Antibody recognition of a TrkA domain protein

An arginine projects from one strand of the target, a TrkA domain protein. Its side chain offers a partner both a charged tip and a long hydrocarbon stem, and the surrounding strands and loops mix nonpolar residues with polar ones. The binder is an antibody Fv. All structures and binding outcomes here are computed, and none has been measured.

Target sequence: MNIERTTLPGIGVRHTFTTGQGRRIGIVEYQVGDRRDIVHDDPDDPDRMVSLTLTRSEASALAALLGFPELVAVAA

Starting design: VH: EVQLVQSGAEVKKPGASVKVSCKASGYTFTSYSMHWVRQAPGQGLEWIGGIDPLMRKTIYRRKFQGRVTMTADTSTSTVYMELSSLRSEDTAVYYCARGDVTPLDYWGQGTLVTVSS VL: DVQVTQSPSSLSASVGDRVTITCRSSQSTEDSLGINSLSWYLHKPGKAPQLLIYEASNRASGVPDRFSGSGSGTDFTLTISSLQPEDFATYYCMQDMEDQLTFGQGTKVEIK

The predicted pose of the binder on its target:
């Protein structure tokens, strides 16, 4: 799996990869604030990606759920 | 070969708006950000803002917040900068420049915008 | 807001001279990995600016070896080891932290 790192001067860093089913997903880490965006391709427009904005704590919770869903989901 | 080709010179009156275009070629348009930098006569370089054309997300220098809008058209590989409520001090050459880890590595030829009554 | 100041504002030098330009940022340009987001540009009248150095010390593609960058944190230096006739220009440093790109005021290098 190849992770593409894109540096966006003044904005942040985007990390994306393509899943086994051909979907492009990733994250954007912003320079300022505690914001993390989850990004994925738009199935209706291949030249566009869309985002879901998370706080740092929400991003941490999601990361834990992806790794250990049964333990983290009870604590949340 | 990477090329950034900008629209032609503009003459505007105070209070009007101007929209400058920057057409990119020779690279994957959505893999790089695009930035606008201007230079007024006798002055240094001044960054105005930037856009991620894949996400259509923008950042603007705070002094331009509220009167600059940047957009991208991925079907034509073109970025636009619109500056409104023009003043005489907005007279400058406006450049687009591609952003990456090598920030602002390729530049357009520049567009002279003149604001005079 | 981040302030970026260059020194000197202008200088005159002869072909073959070693030229040094300094750049100071009011805030650190260093990220959590120790990389300094500081670049240097050359600008001649009537032409677009040209990237010389990125990440404080990396030469951009096609830039001659006589150009070098150094420094970290808030203090940076561009050095031209042996000035050539084509090197007269205005030089700018730029930082890209804090969701802003900030250029220094520029340093004009004149060749005698």
């Amino acid at each position: 799996m190849n992770i593409e790192r894109t540096t966006l001067p003044g904005i942040g860093v985007r990390h994306t990869f393509t899943t086994g089913q051909g979907r492009r997903i990733g994250i954007v880490e912003y320079q300022v604030g505690d914001r993390r965006d989850i990004v994925h391709d738009d199935p209706d427009d291949p030249d566009r990606m869309v985002s879901l904005t998370l706080t740092r704590s929400e991003a941490s919770a999601l990361a834990a759920l992806l790794g250990f869903p049964e333990l983290v989901a009870v604590a949340a | 070969e990477v090329q950034l080709v900008q629209s032609g010179a503009e003459v505007k009156k105070p209070g009007a708006s101007v929209k400058v275009s920057c057409k990119a070629s020779g690279y994957t348009f959505t893999s790089y950000s695009m930035h606008w930098v201007r230079q007024a006569p006798g002055q240094g370089l001044e960054w105005i803002g930037g856009i991620d054309p894949l996400m259509r997300k923008t950042i603007y220098r705070r002094k331009f917040q509220g009167r600059v809008t940047m957009t991208a058209d991925t079907s034509t590989s073109t970025v636009y900068m619109e500056l409104s409520s023009l003043r005489s001090e907005d007279t400058a050459v406006y450049y687009c420049a591609r952003g990456d880890v090598t920030p602002l590595d390729y530049w357009g030829q520049g567009t002279l915008v003149t604001v005079s009554s | 807001d981040v302030q970026v100041t260059q020194s000197p504002s202008s200088l005159s030098a002869s072909v073959g001279d070693r030229v040094t330009i300094t750049c100071r940022s009011s805030q650190s340009t260093e990220d959590s990995l120790g990389i300094n987001s500081l670049s240097w540009y050359l600008h001649k009248p009537g032409k677009a600016p040209q990237l010389l150095i990125y990440e404080a010390s990396n030469r951009a593609s096609g830039v001659p070896d006589r150009f070098s960058g150094s420094g970290s944190g808030t203090d940076f230096t561009l050095t031209i080891s042996s000035l050539q006739p084509e090197d007269f220009a205005t030089y700018y440093c730029m930082q890209d932290m804090e969701d802003q790109l900030t250029f220094g005021q520029g340093t004009k290098v004149e060749i005698k």

Residues are numbered sequentially along each chain, without an antibody numbering scheme. Each variant is compared with its parent, the best design up to that point.

The first variant combines heavy-chain Met55Phe in CDR-H2 with light-chain Glu98Tyr in CDR-L3. The starting design cannot be placed reliably on the target, so the old contacts are unknown. The antibody is now predicted to bind more readily, and the variant becomes the parent. Phe55 lies against target Arg14, Thr16, Gly26, Val39 and Met49, while Tyr98 meets target Val32. A flat ring plausibly suits the open surface above a glycine, but either mutation could supply the gain.

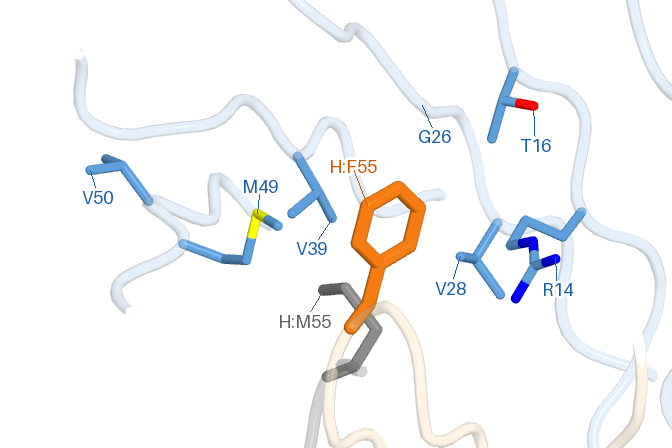
Heavy-chain Met55Phe, old side chain gray and new orange, with target residues including Arg14, Gly26, Val39 and Met49 in blue. These views use one predicted model apiece and draw its polar contacts as dashes; only those that persist from model to model count as bonds in the text.

Heavy-chain Arg56Asn/Gly99Met replaces an arginine that hydrogen-bonds to the backbone of target Asp47 and a CDR-H3 glycine that grazes target Thr7 and Pro9. Following these mutations, modelled binding is much weaker, and no dependable pose remains. There may be no room for methionine, although the missing arginine could also matter.

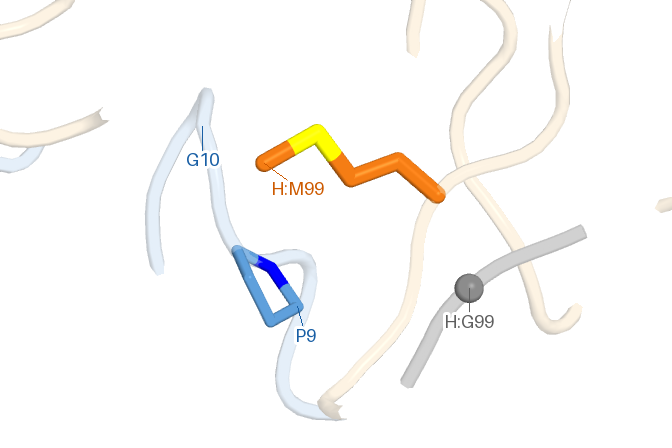
Heavy-chain Gly99Met beside target Pro9 and Gly10.

In heavy-chain His35Leu/Asp52Phe, the original histidine just reaches target Pro9, while the aspartate rests against target Leu8 and Arg14 and forms a salt bridge with the latter. Predicted binding is severely impaired, and the antibody's placement becomes uncertain. Depriving the arginine of its charge partner is a likely cause, though the two mutations are not separated.

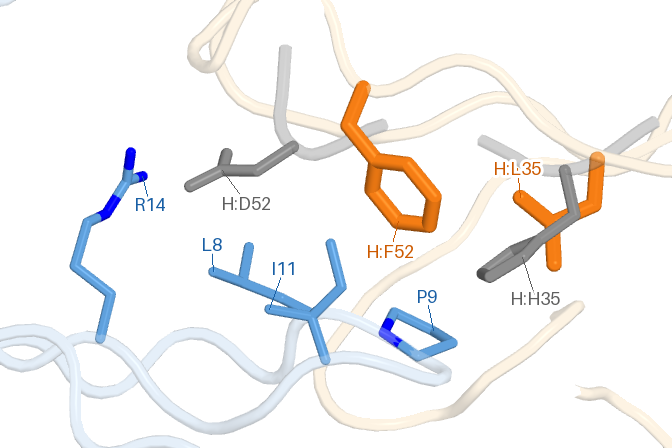
Heavy-chain His35Leu/Asp52Phe with target Leu8, Pro9, Ile11 and Arg14.

Light-chain Tyr98His exchanges the ring lying on target Val32 for a smaller one. The computed verdict is a gain, and histidine is carried forward. The Val32 packing gives way to a hydrogen bond from the backbone of His98 to target Gln31, and heavy-chain His35 settles against target Pro9. Since the new bond does not use the imidazole, the benefit may come from an easier fit of the whole loop.

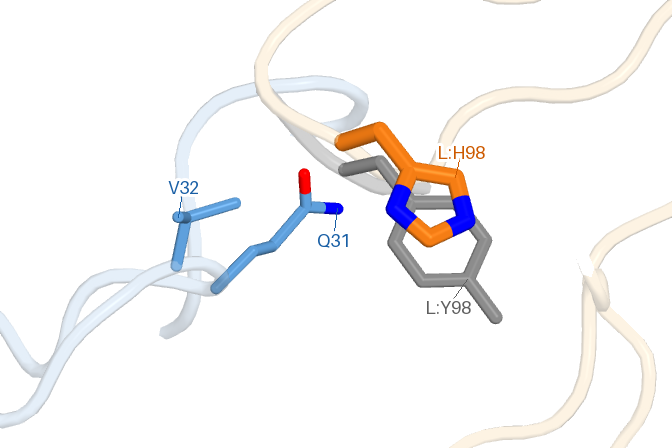
Light-chain Tyr98His beside target Gln31 and Val32.

Heavy-chain Asp52Trp/Lys57Val changes the partner of target Arg14 together with a lysine that sits near target Arg35, pairs with target Asp37 and hydrogen-bonds to target Ser51. The variant is predicted to underperform the parent by a wide margin and has no well-defined pose. Neither replacement can form a salt bridge, so lost charge pairing is a reasonable explanation, perhaps compounded by the bulk of tryptophan.

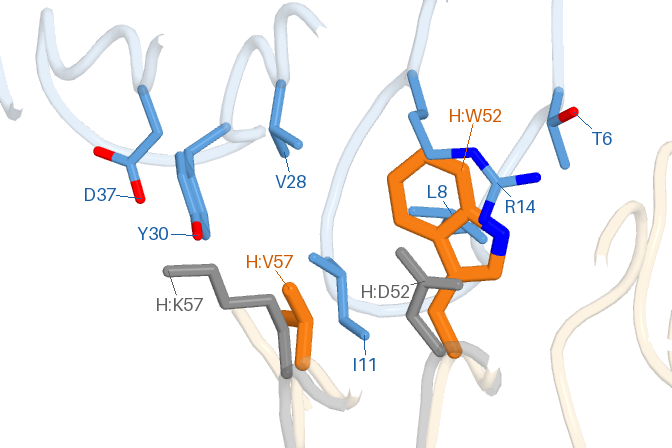
Heavy-chain Asp52Trp/Lys57Val overlaid on the parent's pose, near target Leu8, Arg14, Tyr30 and Asp37.

Light-chain Met97Leu/Asp99Asn alters a methionine that brushes target Gln31 and an aspartate that lies on target Val32 and bonds to Gln31 through its own backbone. Applied to the parent, the pair favors predicted binding, and both mutations are kept. Leu97 now packs against Gln31, and Asn99 adds hydrogen bonds to the backbone of target Gly10, Ile11, Gln31 and Val32. At target Pro9, heavy-chain His35 trades packing for a bond to the backbone, and light-chain Leu101 loses its packing. Unlike a carboxylate, an amide can donate hydrogen bonds to carbonyls, which may explain the gain, though leucine could share the credit.

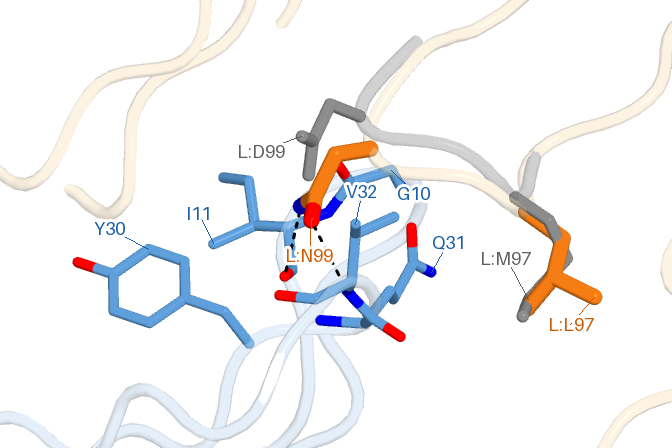
Light-chain Met97Leu/Asp99Asn with target Gly10, Ile11, Gln31 and Val32.

Heavy-chain Ile51Met affects a residue in glancing contact with target Ile11. The antibody is expected to bind about as before, and the parent stays. Methionine touches Ile11 just as lightly, suggesting that neither side chain contributes much there.

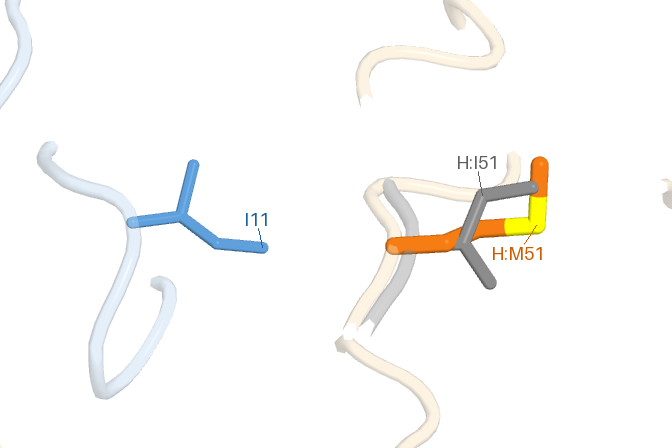
Heavy-chain Ile51Met near target Ile11.

Heavy-chain Gly99Tyr/Asp100Tyr replaces neighboring CDR-H3 residues that both skim target Thr7 and Pro9. After this change the antibody is predicted to bind far more weakly, with no trustworthy pose. As with Gly99Met, crowding is a possible cause, but neither variant changes the glycine alone.

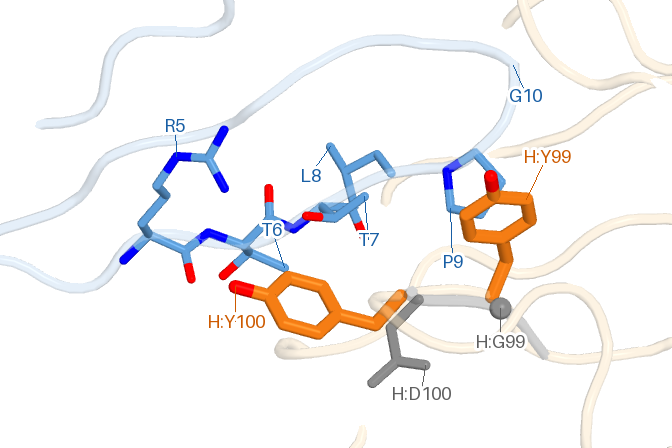
Heavy-chain Gly99Tyr/Asp100Tyr overlaid on the parent's pose, along target Arg5 to Gly10.

Heavy-chain Asp52Gly/Val101Phe removes the carboxylate facing target Arg14 and enlarges a residue resting on target Thr7. Computed binding is greatly impaired, and the complex cannot be modelled with confidence. Variants with large and small replacements for Asp52 fare alike, which points to the missing charge, although each carries a second mutation.

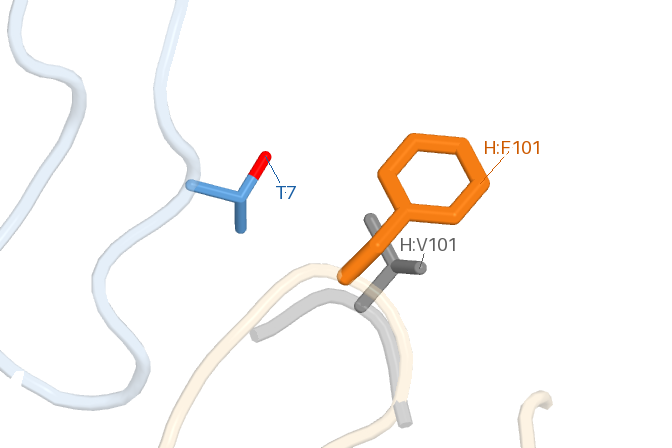
Heavy-chain Val101Phe overlaid on the parent's pose, beside target Thr7.

Light-chain Glu30Leu changes a CDR-L1 residue with no lasting target contact. The predicted effect is neutral, and the mutation is not kept. Leucine also stays clear of the target, which probably explains the indifference. Heavy-chain Arg56 regains a bond to the backbone of target Asp47 without evident benefit.

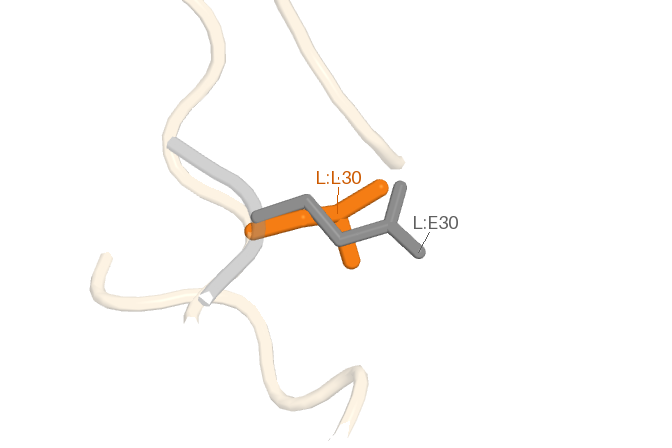
Light-chain Glu30Leu, with no target residue close enough to show.

Light-chain Gln100Gly removes a side chain at a position only marginally in contact with target Gly10 and Gln31. In the model the variant roughly matches the parent, which is retained. Glycine keeps the faint contacts, but light-chain Leu97 and His98 lose their interactions with target Gln31, and Asn99 of the same loop loses its bond to target Gly10. These particular contacts seem dispensable.

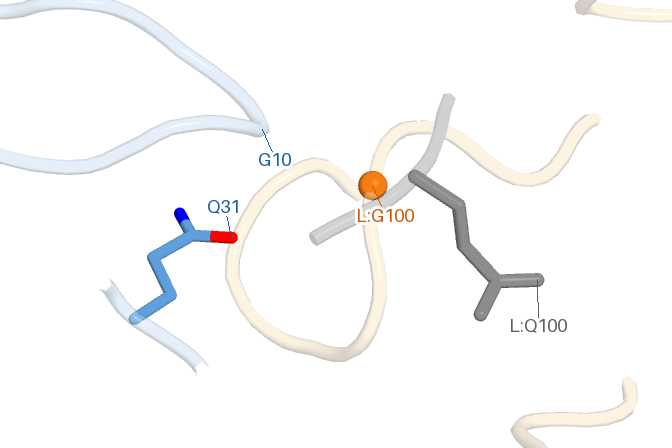
Light-chain Gln100Gly near target Gly10 and Gln31.

Heavy-chain Leu54Asp puts an acid in place of a leucine lying against target Arg14. The mutation disfavors predicted binding. Aspartate still packs there and forms salt bridges with target Arg14 and Arg24, while light-chain His98 loses its bond to target Gln31. A charge must shed water to enter an interface, and the new ion pairs may not repay that cost and the loss of nonpolar surface.

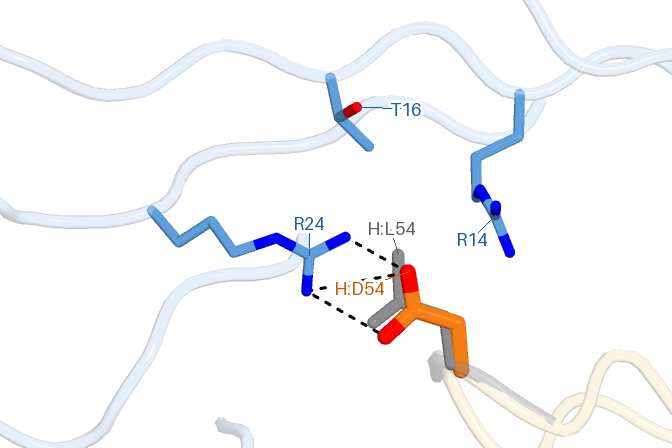
Heavy-chain Leu54Asp with target Arg14, Thr16 and Arg24.

Another variant joins heavy-chain Phe55Leu to light-chain Leu97Asp. In the parent, the ring covers target Arg14, Thr16, Gly26, Val28, Val39 and Met49, and Leu97 leans on target Gln31. The antibody is now expected to bind less readily. Leu55 reaches only Val39 and Met49, and Asp97 scarcely meets Gln31. Heavy-chain Leu54 picks up contacts with target Arg48 and Met49, but packing is lost at target Leu8, Arg14 and Asp37. Poorer coverage of the strands is a likely reason, although the light-chain mutation may contribute.

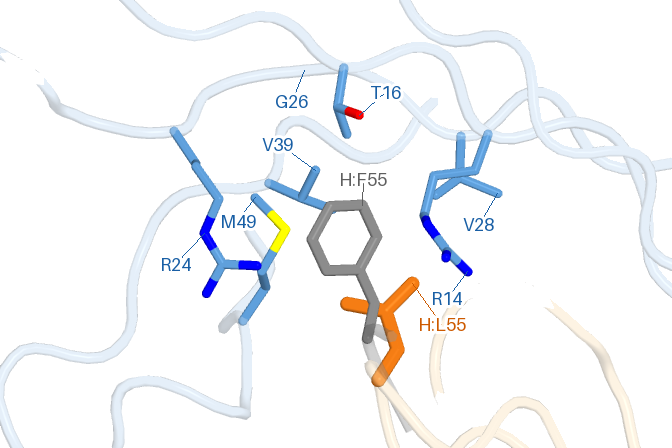
Heavy-chain Phe55Leu among target Arg14, Thr16, Gly26, Val28, Val39 and Met49.

Heavy-chain Ser31Trp/Lys57Tyr replaces a serine at the fringe of target Thr6 and Arg14, and the lysine bonded to target Asp37 and Ser51. With these mutations, modelled binding is far weaker. Trp31 packs against target Glu4 and Thr16, hydrogen-bonding to the former, and Tyr57 lies on target Tyr30. Packing elsewhere appears at target Pro9 and Gly10 and is lost at Thr7, Leu8 and Arg14. The aromatic contacts apparently cannot make up for the lysine's polar bonds, though tryptophan may itself disturb the fit.

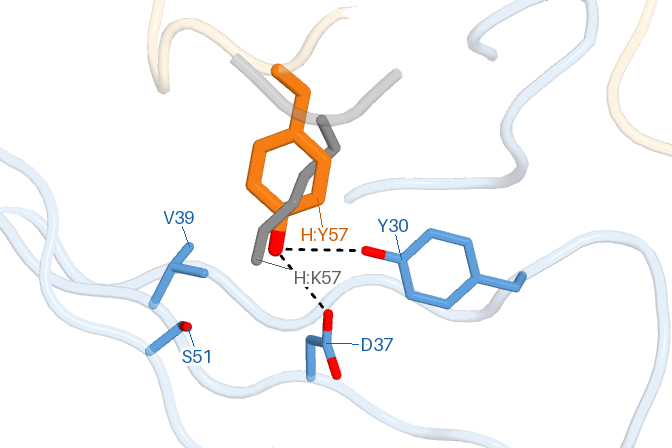
Heavy-chain Lys57Tyr with target Tyr30, Asp37, Val39 and Ser51.

Light-chain Thr29Val/Glu30Leu changes CDR-L1 residues that make no consistent contact with the target. Predicted binding is essentially preserved, and the parent stands. The new side chains likewise lie outside the interface. The bond from light-chain His98 to target Gln31 disappears at no apparent cost.

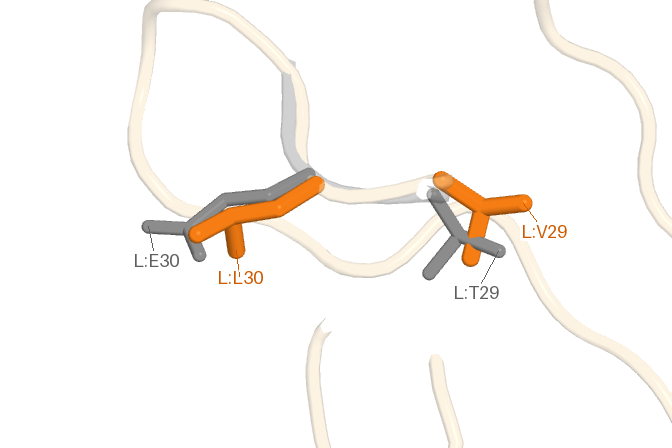
Light-chain Thr29Val/Glu30Leu, with no target residue near enough to draw.

Heavy-chain Leu54Val shortens the leucine beside target Arg14 while keeping it nonpolar. The computed verdict is a large loss. Valine still lies against Arg14, and heavy-chain Arg56 gains a bond to the backbone of target Asp47, so the contacts do not explain the result. Branching next to the backbone may suit this loop poorly.

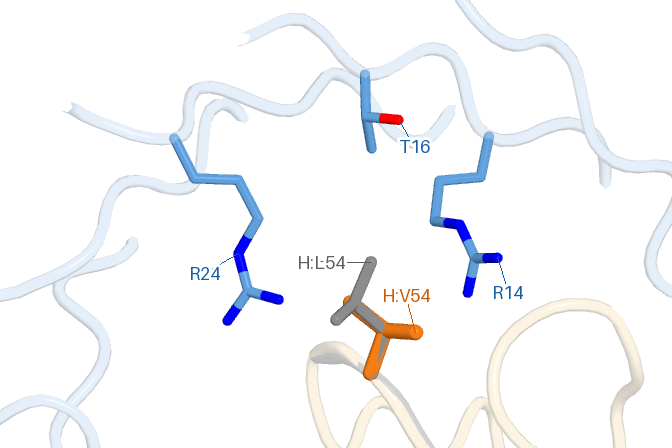
Heavy-chain Leu54Val with target Arg14, Thr16 and Arg24.

Heavy-chain Leu54Lys gives the same neighbor of target Arg14 a long, positive side chain. The variant is predicted to fall far short of the parent. Lysine packs against target Arg14 and Thr16 but brings its charge close to target Arg24. The pose shifts, costing heavy-chain Lys57 its packing on target Asp37 and light-chain His98 its bond to target Gln31. Repulsion probably contributes, but the aspartate and valine results suggest that leucine's shape and nonpolar character both matter.

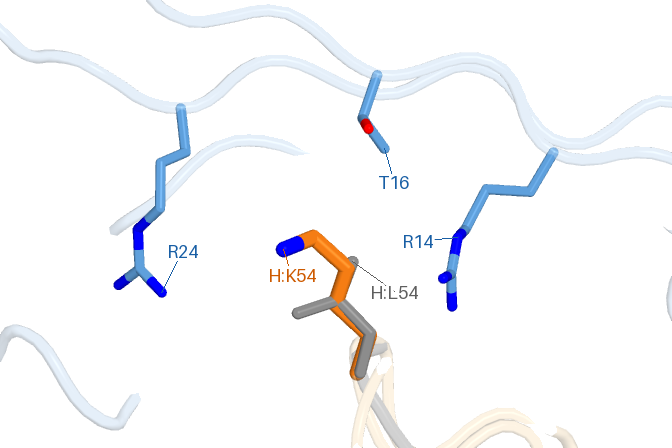
Heavy-chain Leu54Lys with target Arg14, Thr16 and Arg24.

The best design overall carries heavy-chain Met55Phe and light-chain Met97Leu/Glu98His/Asp99Asn. It is predicted to bind far better than the starting design, and its interface is modelled with confidence.

Final design: VH: EVQLVQSGAEVKKPGASVKVSCKASGYTFTSYSMHWVRQAPGQGLEWIGGIDPLFRKTIYRRKFQGRVTMTADTSTSTVYMELSSLRSEDTAVYYCARGDVTPLDYWGQGTLVTVSS VL: DVQVTQSPSSLSASVGDRVTITCRSSQSTEDSLGINSLSWYLHKPGKAPQLLIYEASNRASGVPDRFSGSGSGTDFTLTISSLQPEDFATYYCMQDLHNQLTFGQGTKVEIK

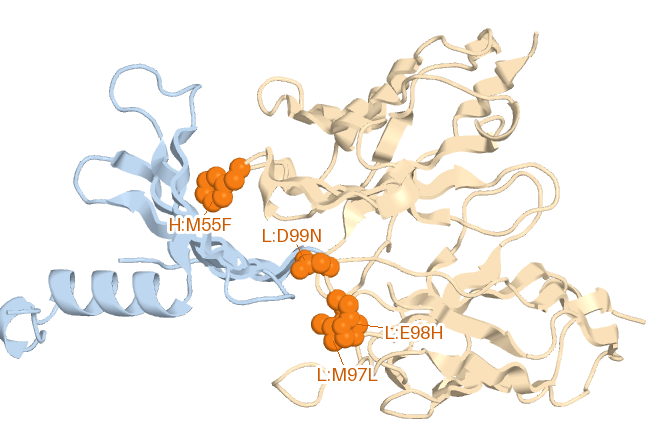
The final complex, with the target pale blue, the antibody pale orange and side chains that differ from the start as orange spheres.

Against this target, the predictions favor a CDR-H2 that answers both parts of target Arg14, with heavy-chain Asp52 pairing with its charge and Leu54 packing alongside. They favor an aromatic ring at heavy-chain position 55, spread over the patch around target Gly26, Val28, Val39 and Met49, and a lysine at heavy-chain position 57 for target Asp37 and Ser51. Of these preferences, only that for leucine rests on single mutations. In CDR-L3, the preferred light-chain residues are leucine at 97, histidine over tyrosine at 98, and at 99 an asparagine able to bond to the target backbone around Ile11, Gln31 and Val32.

The predictions disfavor variants that give up the salt bridges of heavy-chain Asp52 or Lys57, put a charge or a valine at heavy-chain position 54, or bring bulky residues to heavy-chain positions 99 to 101 opposite target Thr7 and Pro9. The mutations tried at heavy-chain position 51 and light-chain positions 29, 30 and 100 make little predicted difference.